Designing a helical minibinder against a bacterial transcriptional regulator

The site on this bacterial transcriptional regulator posed a mixed chemical problem. Nonpolar side chains lay beside acidic groups and exposed backbone, so a binder had to cover a greasy surface without leaving polar atoms stripped of water and unpaired. All structures and binding effects described here came from computation, and none was measured.

Target sequence: MNEKIENRLNHRDIKPTAMRILVLQYLMEQDHTISLQSIENAFESADKSTLYRTLKTFEKNKLVHTIDDGTKQLKYALCLESCECETIDQHYHFHCTNCQNTFCLTNQNIPQIELPKNFKMQQANMVIKGLCENCNR

Starting binder of 82 residues: DDDDEEEAAFREVIAQAGGFTAHVRFLIRARRMVVSARRRYRRREREDASAEEIEFYRENYREARRLFRRALRRLRRLVAQQ

Computed backbone of the complex, before any changes:
């Protein structure tokens, strides 16, 4: 398990320090996107500035992406191992209005569209709001 | 010697911490990281790796111990407050 975690960090050109391994391990255990506040609570015993730098490094090196799901909380999700986080790799997210969890719909890529001449897409964000399976009974 | 004391302290706190599941999980991960980081550091010393490589693994081991000790102190305080 730790070797797999180290390899995932190395694949993204991130040196596997102890803190980085712990944060990645935590993110891999989650089955939905995780708010910054939830990460802070899980890492309450760690230095906050080190935690924030770790998350920033993960985002810069495309190990995680951030999600604005229309709440006031920034959410984090792991990028797929094969994903280069290019525009073609972006997918829909689903926000449950009952439990407040946000899920990556990794099999539902945002469709490519033709842009006006000389427009260049850098990022697209699609969030569906509704009830997840557990909250829809 | 220090490792023996840390292992004993870890076991004592875990036995008392039934109500603090998230903190317990973090402490278990941090302890496992200390053990793994020590093994990696010792292996690089035995293999006569470069001084730069040995220093990287040494500092990583020191960081893992700092994280573990901080987590241990935090959970002890929580358990003492009940």
């Amino acid at each position: 398990m730790n070797e797999k975690i180290e390899n995932r960090l190395n694949h993204r050109d991130i040196k596997p320090t102890a803190m980085r391994i712990l944060v990645l391990q935590y993110l891999m255990e989650q089955d939905h996107t995780i708010s910054l506040q939830s990460i802070e609570n899980a890492f309450e015993s760690a230095d906050k500035s080190t935690l924030y730098r770790t998350l920033k490094t993960f985002e810069k090196n495309k190990l995680v992406h951030t999600i604005d799901d229309g709440t006031k909380q920034l959410k984090y999700a792991l990028c797929l191992e094969s994903c280069e986080c290019e525009t073609i790799d972006q997918h829909y997210h689903f926000h449950c209005t009952n439990c407040q969890n946000t899920f990556c719909l990794t099999n539902q890529n945002i469709p490519q569209i033709e842009l006006p001449k000389n427009f260049k897409m850098q990022q697209a964000n699609m969030v569906i709001k509704g009830l997840c399976e557990n909250c829809n009974r | 010697d220090d490792d023996d004391e840390e292992e004993a302290a870890f076991r004592e706190v875990i036995a008392q911490a039934g109500g603090f599941t998230a903190h317990v999980r973090f402490l278990i991960r941090a302890r496992r990281m200390v053990v793994s980081a020590r093994r990696r550091y010792r292996r690089r010393e035995r293999e006569d790796a470069s001084a730069e490589e040995i220093e990287f693994y040494r500092e990583n081991y020191r960081e893992a111990r700092r994280l573990f000790r901080r987590a241990l102190r935090r959970l002890r305080r929580l358990v003492a407050q009940q």

The binder faced the site with its second and third helices. Each mutant was built on the best design so far, the parent sequence, and compared with it.

The first mutant carried Met33Phe in the second helix, where the methionine rested against target Ala18 and Ile21. It ranked worse and was set aside. No reliable bound arrangement emerged, perhaps because a rigid aromatic ring could not fit where the flexible methionine had lain.

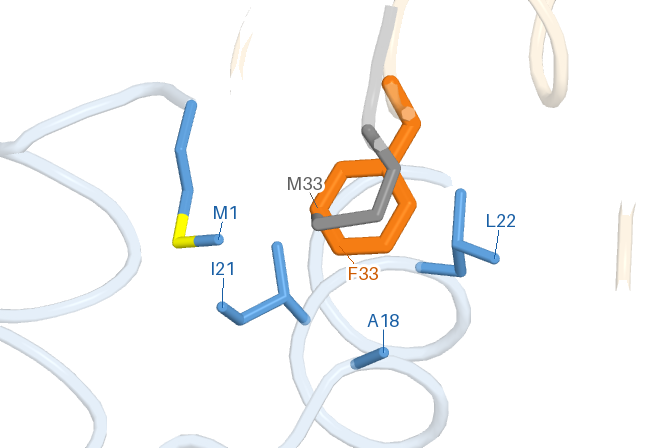
Met33Phe is shown with the old side chain in gray, the new one in orange, and target Met1, Ala18, Ile21 and Leu22 in blue. Here and below, any dashes link polar atoms that lie close in one sampled model; the text counts only contacts that most of the models share.

Arg65Leu replaced a third-helix arginine that had no lasting contact with the target. This mutant was a better predicted binder and became the parent sequence. The leucine made no lasting contact either, so the interface did not explain the gain.

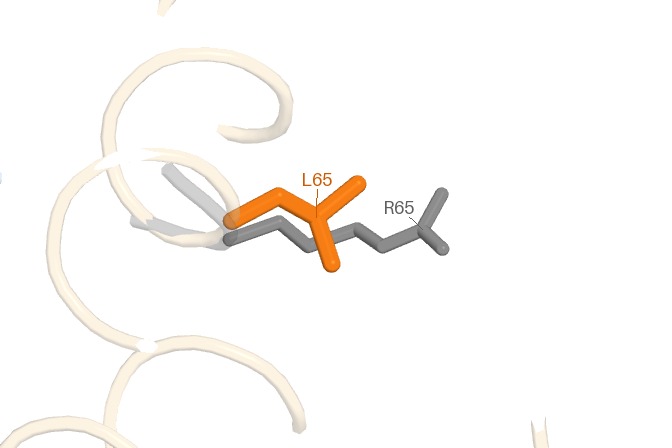
Arg65Leu is shown, with no target residue near enough to draw.

Ser36Asn, Leu67Gln and Ala71Pro came together. Ser36 had hydrogen-bonded to target Asn2, Leu67 had covered target Ala18 and Met19, and Ala71 had grazed target Ser45. The predicted loss was large, and the mutant could not be placed with confidence. A polar amide on a nonpolar patch or a proline within a helix could each have been costly, but their effects were not separated.

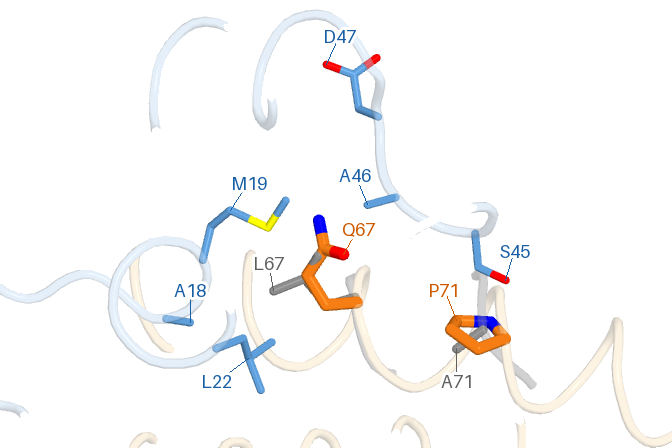
Leu67Gln and Ala71Pro appear with target Ala18, Met19, Leu22 and Ser45 to Asp47.

Asn60Ile changed a third-helix residue that lay against target Thr17 and Ala18 and hydrogen-bonded to the Ala18 backbone. The mutant ranked far better and was carried forward. Ile60 settled against target Met1 and Pro16. Elsewhere, binder Tyr57 gained a hydrogen bond to target Glu6 and binder Glu63 gained one to the backbone of target Met19, while binder His23 lost its bond to target Glu44. The branched hydrocarbon probably suited its nonpolar neighbours and let the helix sit where other residues could form polar bonds.

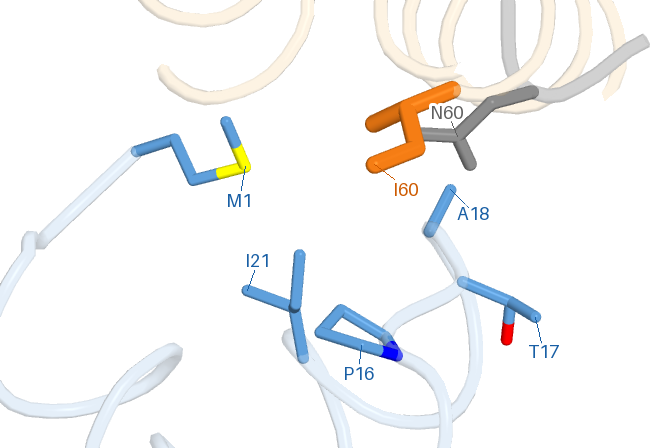
Asn60Ile is shown among target Met1, Pro16, Thr17, Ala18 and Ile21.

Phe56Leu replaced a ring that now lay on target Lys15 and Pro16. Predicted binding was about the same, and the parent sequence stood. Leucine reached only Lys15, while binder Arg40 picked up a contact with target Asn2. The full ring seemed dispensable here.

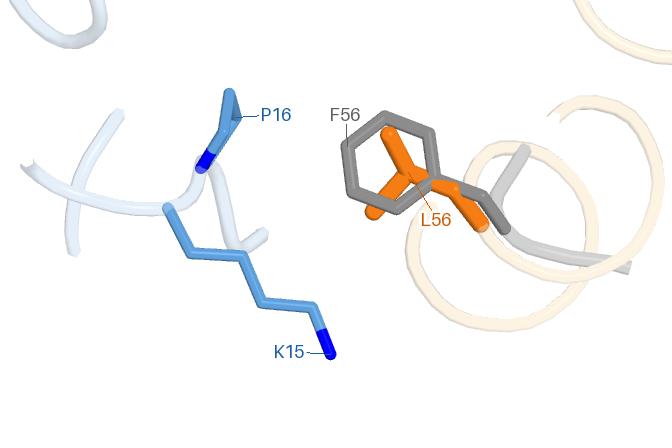
Phe56Leu appears beside target Lys15 and Pro16.

Next came Glu63Phe. The glutamate touched target Thr17 and Ala18 and hydrogen-bonded to the backbone of Ala18 and Met19. This was a far poorer predicted binder, with no dependable model of the complex. Backbone NH groups at the start of a helix lack partners within that helix and suit a carboxylate well. Phenylalanine could not accept such bonds, which probably contributed to the loss.

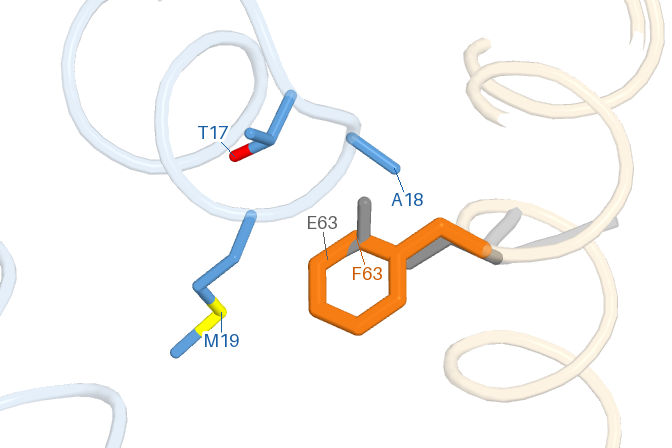
Glu63Phe is overlaid on the parent pose with target Thr17, Ala18 and Met19.

Ala71Pro was then tried alone, at the alanine that brushed target Ser45. The ranking hardly moved, and the replacement was not kept. Proline leaned on Ser45, but binder Arg70 lost contact with target Asp47, and binder Arg74 lost both its salt bridge to target Glu44 and its contact with Ser45. This tolerance shifted suspicion for the earlier triple mutant toward Leu67Gln or Ser36Asn, although the parent sequence had since changed.

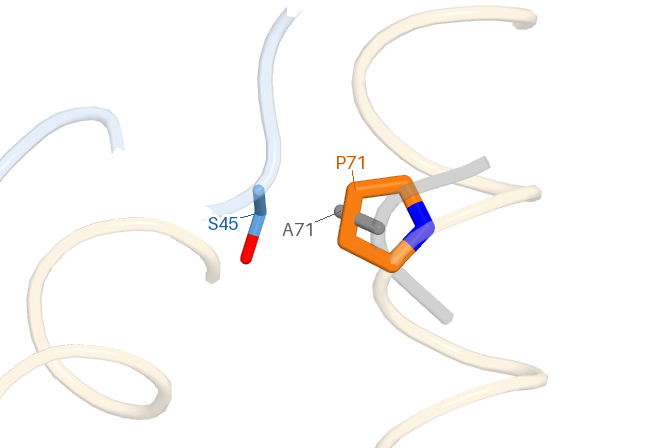
Ala71Pro is shown next to target Ser45.

Arg70Asn shortened the side chain that reached target Asp47. It brought no clear predicted gain or loss, so arginine stayed. The asparagine had no persistent partner, and the bridge from binder Arg74 to target Glu44 disappeared again, suggesting that this polar edge contributed little.

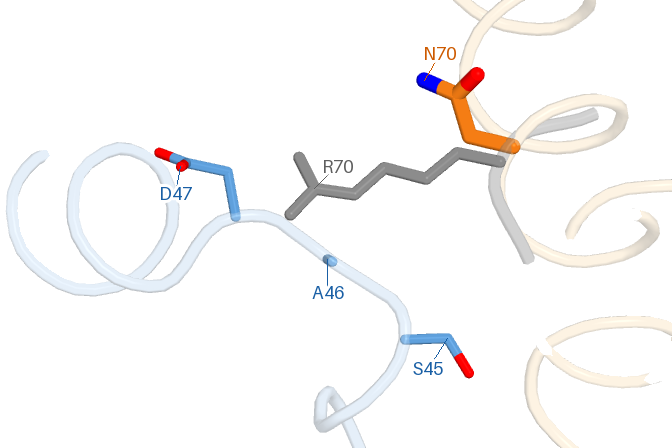
Arg70Asn appears with target Ser45, Ala46 and Asp47.

Another mutant combined Tyr57Phe, Ile60Arg and Glu63Leu. Tyr57 had touched target Met1 and bonded to Glu6, Ile60 had rested on target Met1 and Pro16, and Glu63 had held the target backbone at Ala18 and Met19. It ranked far worse and gave no trustworthy placement. The replacements removed a hydroxyl and a carboxylate and put a charge at a nonpolar contact, and any of these could have been responsible.

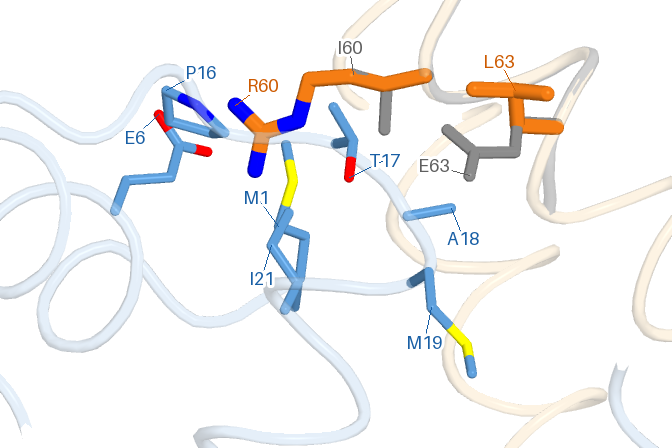
Ile60Arg and Glu63Leu are overlaid on the parent pose near target Met1, Glu6 and Pro16 to Met19.

His23Arg, Phe26Ser and Ile60Trp followed. His23 lay against target Glu44, Phe26 spanned target Leu22, Phe43, Ser45 and Ala46, and Ile60 met target Met1 and Pro16. A large predicted loss resulted, and the bound geometry was uncertain. Serine may have left the broad patch under Phe26 uncovered, or tryptophan may have been too bulky at position 60, but no replacement could be singled out.

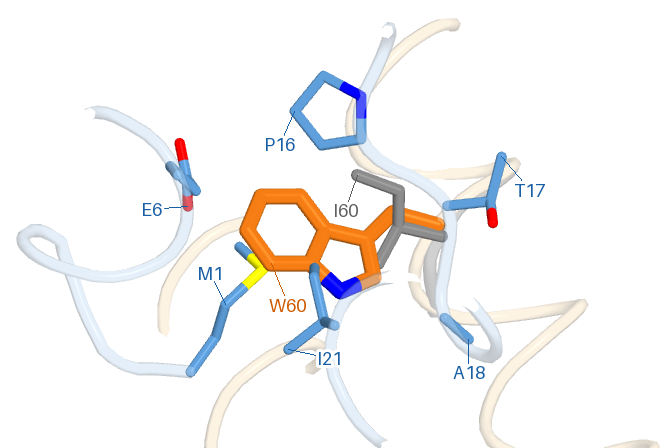
Ile60Trp is overlaid on the parent pose among target Met1, Glu6, Pro16, Thr17, Ala18 and Ile21.

Arg40Gln, Glu63Arg and Leu67Tyr were also made as a set. Arg40 had touched target Met1 and formed a salt bridge with Glu6, while Glu63 and Leu67 both engaged target Ala18 and Met19. The mutant was a much poorer predicted binder and had no convincing position on the target. Arginine could not have taken over as a hydrogen-bond acceptor at position 63, though the tyrosine's bulk or the missing salt bridge may also have mattered.

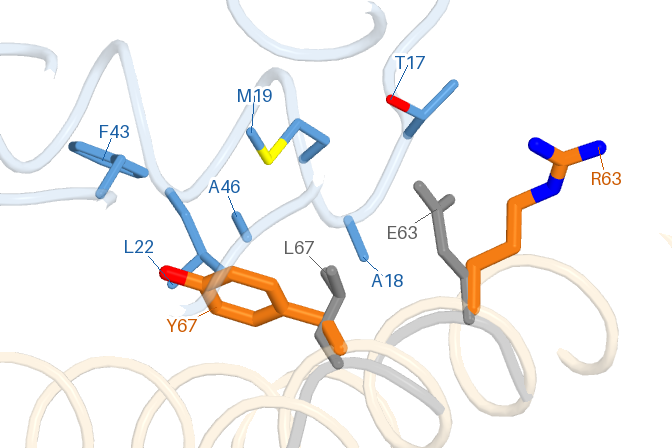
Glu63Arg and Leu67Tyr are overlaid on the parent pose with target Thr17 to Met19, Leu22, Phe43 and Ala46.

Ser36Phe replaced a serine that now touched target Met1 and hydrogen-bonded to its backbone. The mutant ranked level with the parent sequence and was not adopted. The ring lay against target Asn2 instead, so there appeared to be room here, and the hydrogen bond seemed replaceable.

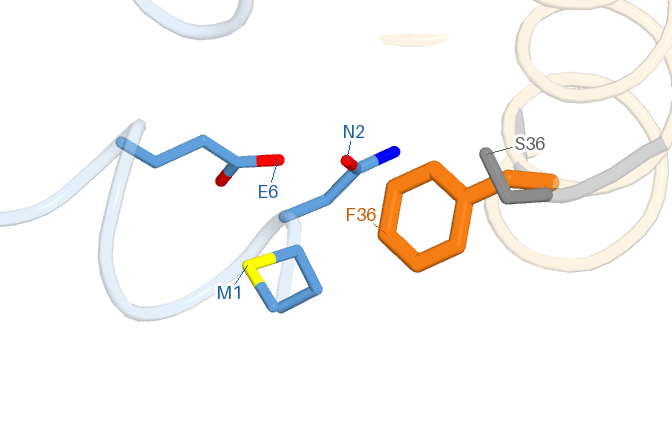
Ser36Phe is shown with target Met1, Asn2 and Glu6.

Arg40His altered the residue that touched target Met1 and paired with target Glu6. Predicted binding was essentially unchanged, and the parent sequence was retained. Histidine kept the Met1 contact without the salt bridge, which was therefore probably a minor contribution.

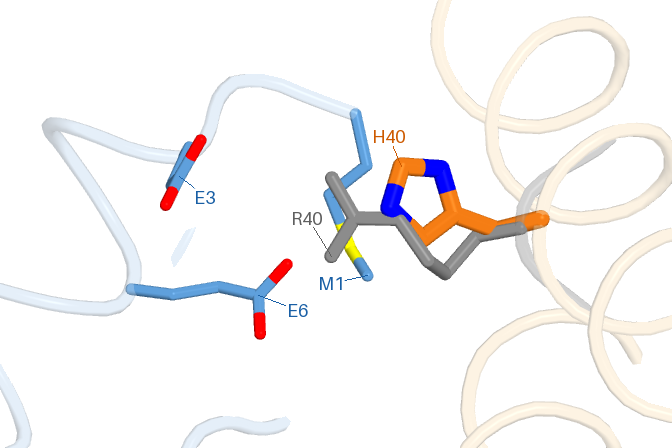
Arg40His appears near target Met1, Glu3 and Glu6.

Ala22Leu, Met33Leu and Leu67Ile were introduced together. Binder Ala22 had only skimmed target Asn41 and Ala42, Met33 had contacted target Ala18, Ile21 and Leu22, and Leu67 had covered target Ala18 and Met19. The combination gave a predicted gain and became the parent sequence. Binder Leu22 rested on target Asn41. Leu33 and Ile67 kept the earlier contacts and added target Met1 and Leu22, respectively, and binder His23 recovered its hydrogen bond to target Glu44. Fuller aliphatic packing was the likely reason, though the credit could not be divided among the replacements.

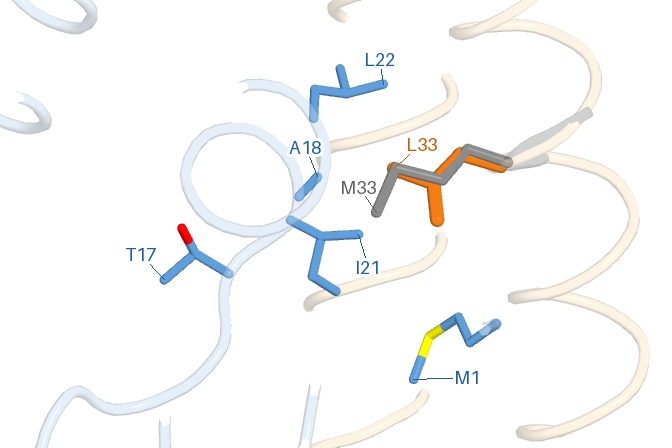
Met33Leu is shown among target Met1, Thr17, Ala18, Ile21 and Leu22.

The next mutant carried Ala17Ser, His23Asn and Gln81Ala. His23 hydrogen-bonded to target Glu44, whereas binder Ala17, in a loop, and Gln81, in the third helix, had no regular target partners. It ranked about the same and was not carried forward. Asn23 bonded to both target Glu44 and Ser45, and the other two positions remained unengaged. The added hydrogen bond may have done little more than replace one to water.

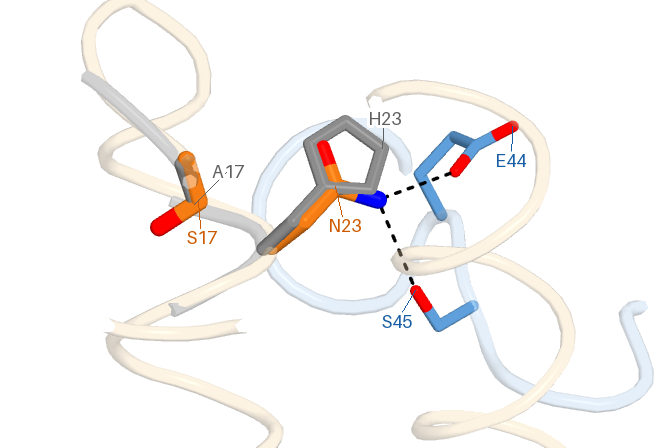
His23Asn and Ala17Ser appear with target Glu44 and Ser45.

Gln16Arg changed a first-helix residue with no sustained target contact. The predicted effect was negligible, and glutamine stayed. The arginine also found no partner, presumably because it lay too far from the site.

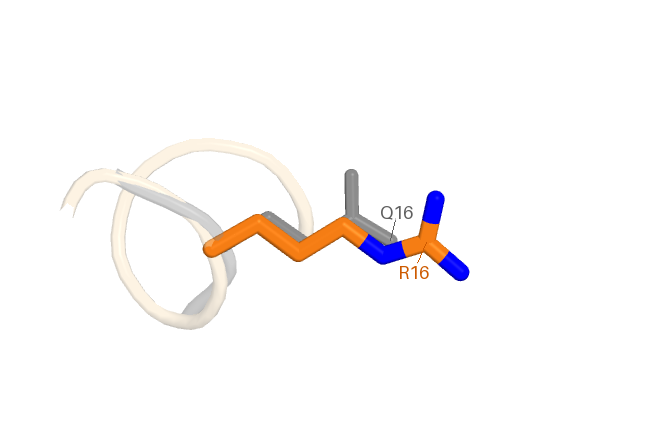
Gln16Arg is shown without target residues, none being within drawing range.

Ala64Arg replaced a small third-helix residue that lightly touched target Ala18. The mutant ranked far worse, and no confident complex was obtained. Position 64 lay between Ile60 and Ile67 on the binding face, so a long, charged side chain probably had nowhere to go.

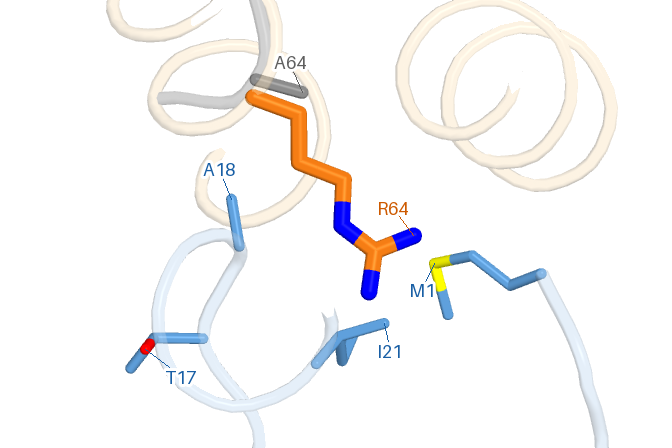
Ala64Arg is overlaid on the parent pose with target Met1, Thr17, Ala18 and Ile21.

The best design carried Ala22Leu, Met33Leu, Asn60Ile, Arg65Leu and Leu67Ile. It was a far better predicted binder than the starting design, and its interface was modelled with confidence.

Final sequence: DDDDEEEAAFREVIAQAGGFTLHVRFLIRARRLVVSARRRYRRREREDASAEEIEFYREIYREALRIFRRALRRLRRLVAQQ

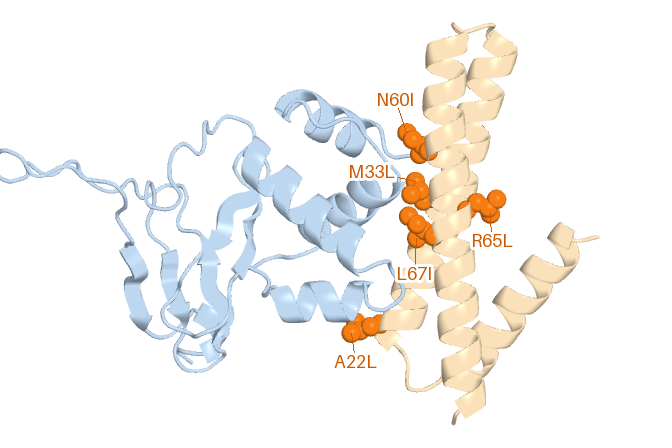
The final complex is shown with the target in pale blue, the binder in pale orange, and the side chains that differ from the start as orange spheres.

The predictions favored a close-fitting aliphatic core over target Met1, Pro16, Ala18, Met19, Ile21 and Leu22. Isoleucine at binder position 60 had the clearest support, while binder Leu22, Leu33 and Ile67 were favored as a group. Beside that core, binder Glu63 bonded to the backbone of target Ala18 and Met19, and every mutant lacking this carboxylate ranked far worse. Binder Phe26 supplied a broad aromatic contact and Tyr57 a hydrogen bond to target Glu6, although neither was varied alone. Leu65 was preferred for reasons the contacts did not reveal.

Binder positions 23, 36, 40, 56, 70 and 71 each tolerated a replacement, and the peripheral salt bridges from Arg40 and Arg74 could be lost at little predicted cost. The predictions disfavored phenylalanine at 33, removal of the carboxylate at 63 and arginine in place of the small alanine at 64. Less certainly, because these came only in combinations, they argued against arginine or tryptophan at 60 and glutamine or tyrosine at 67.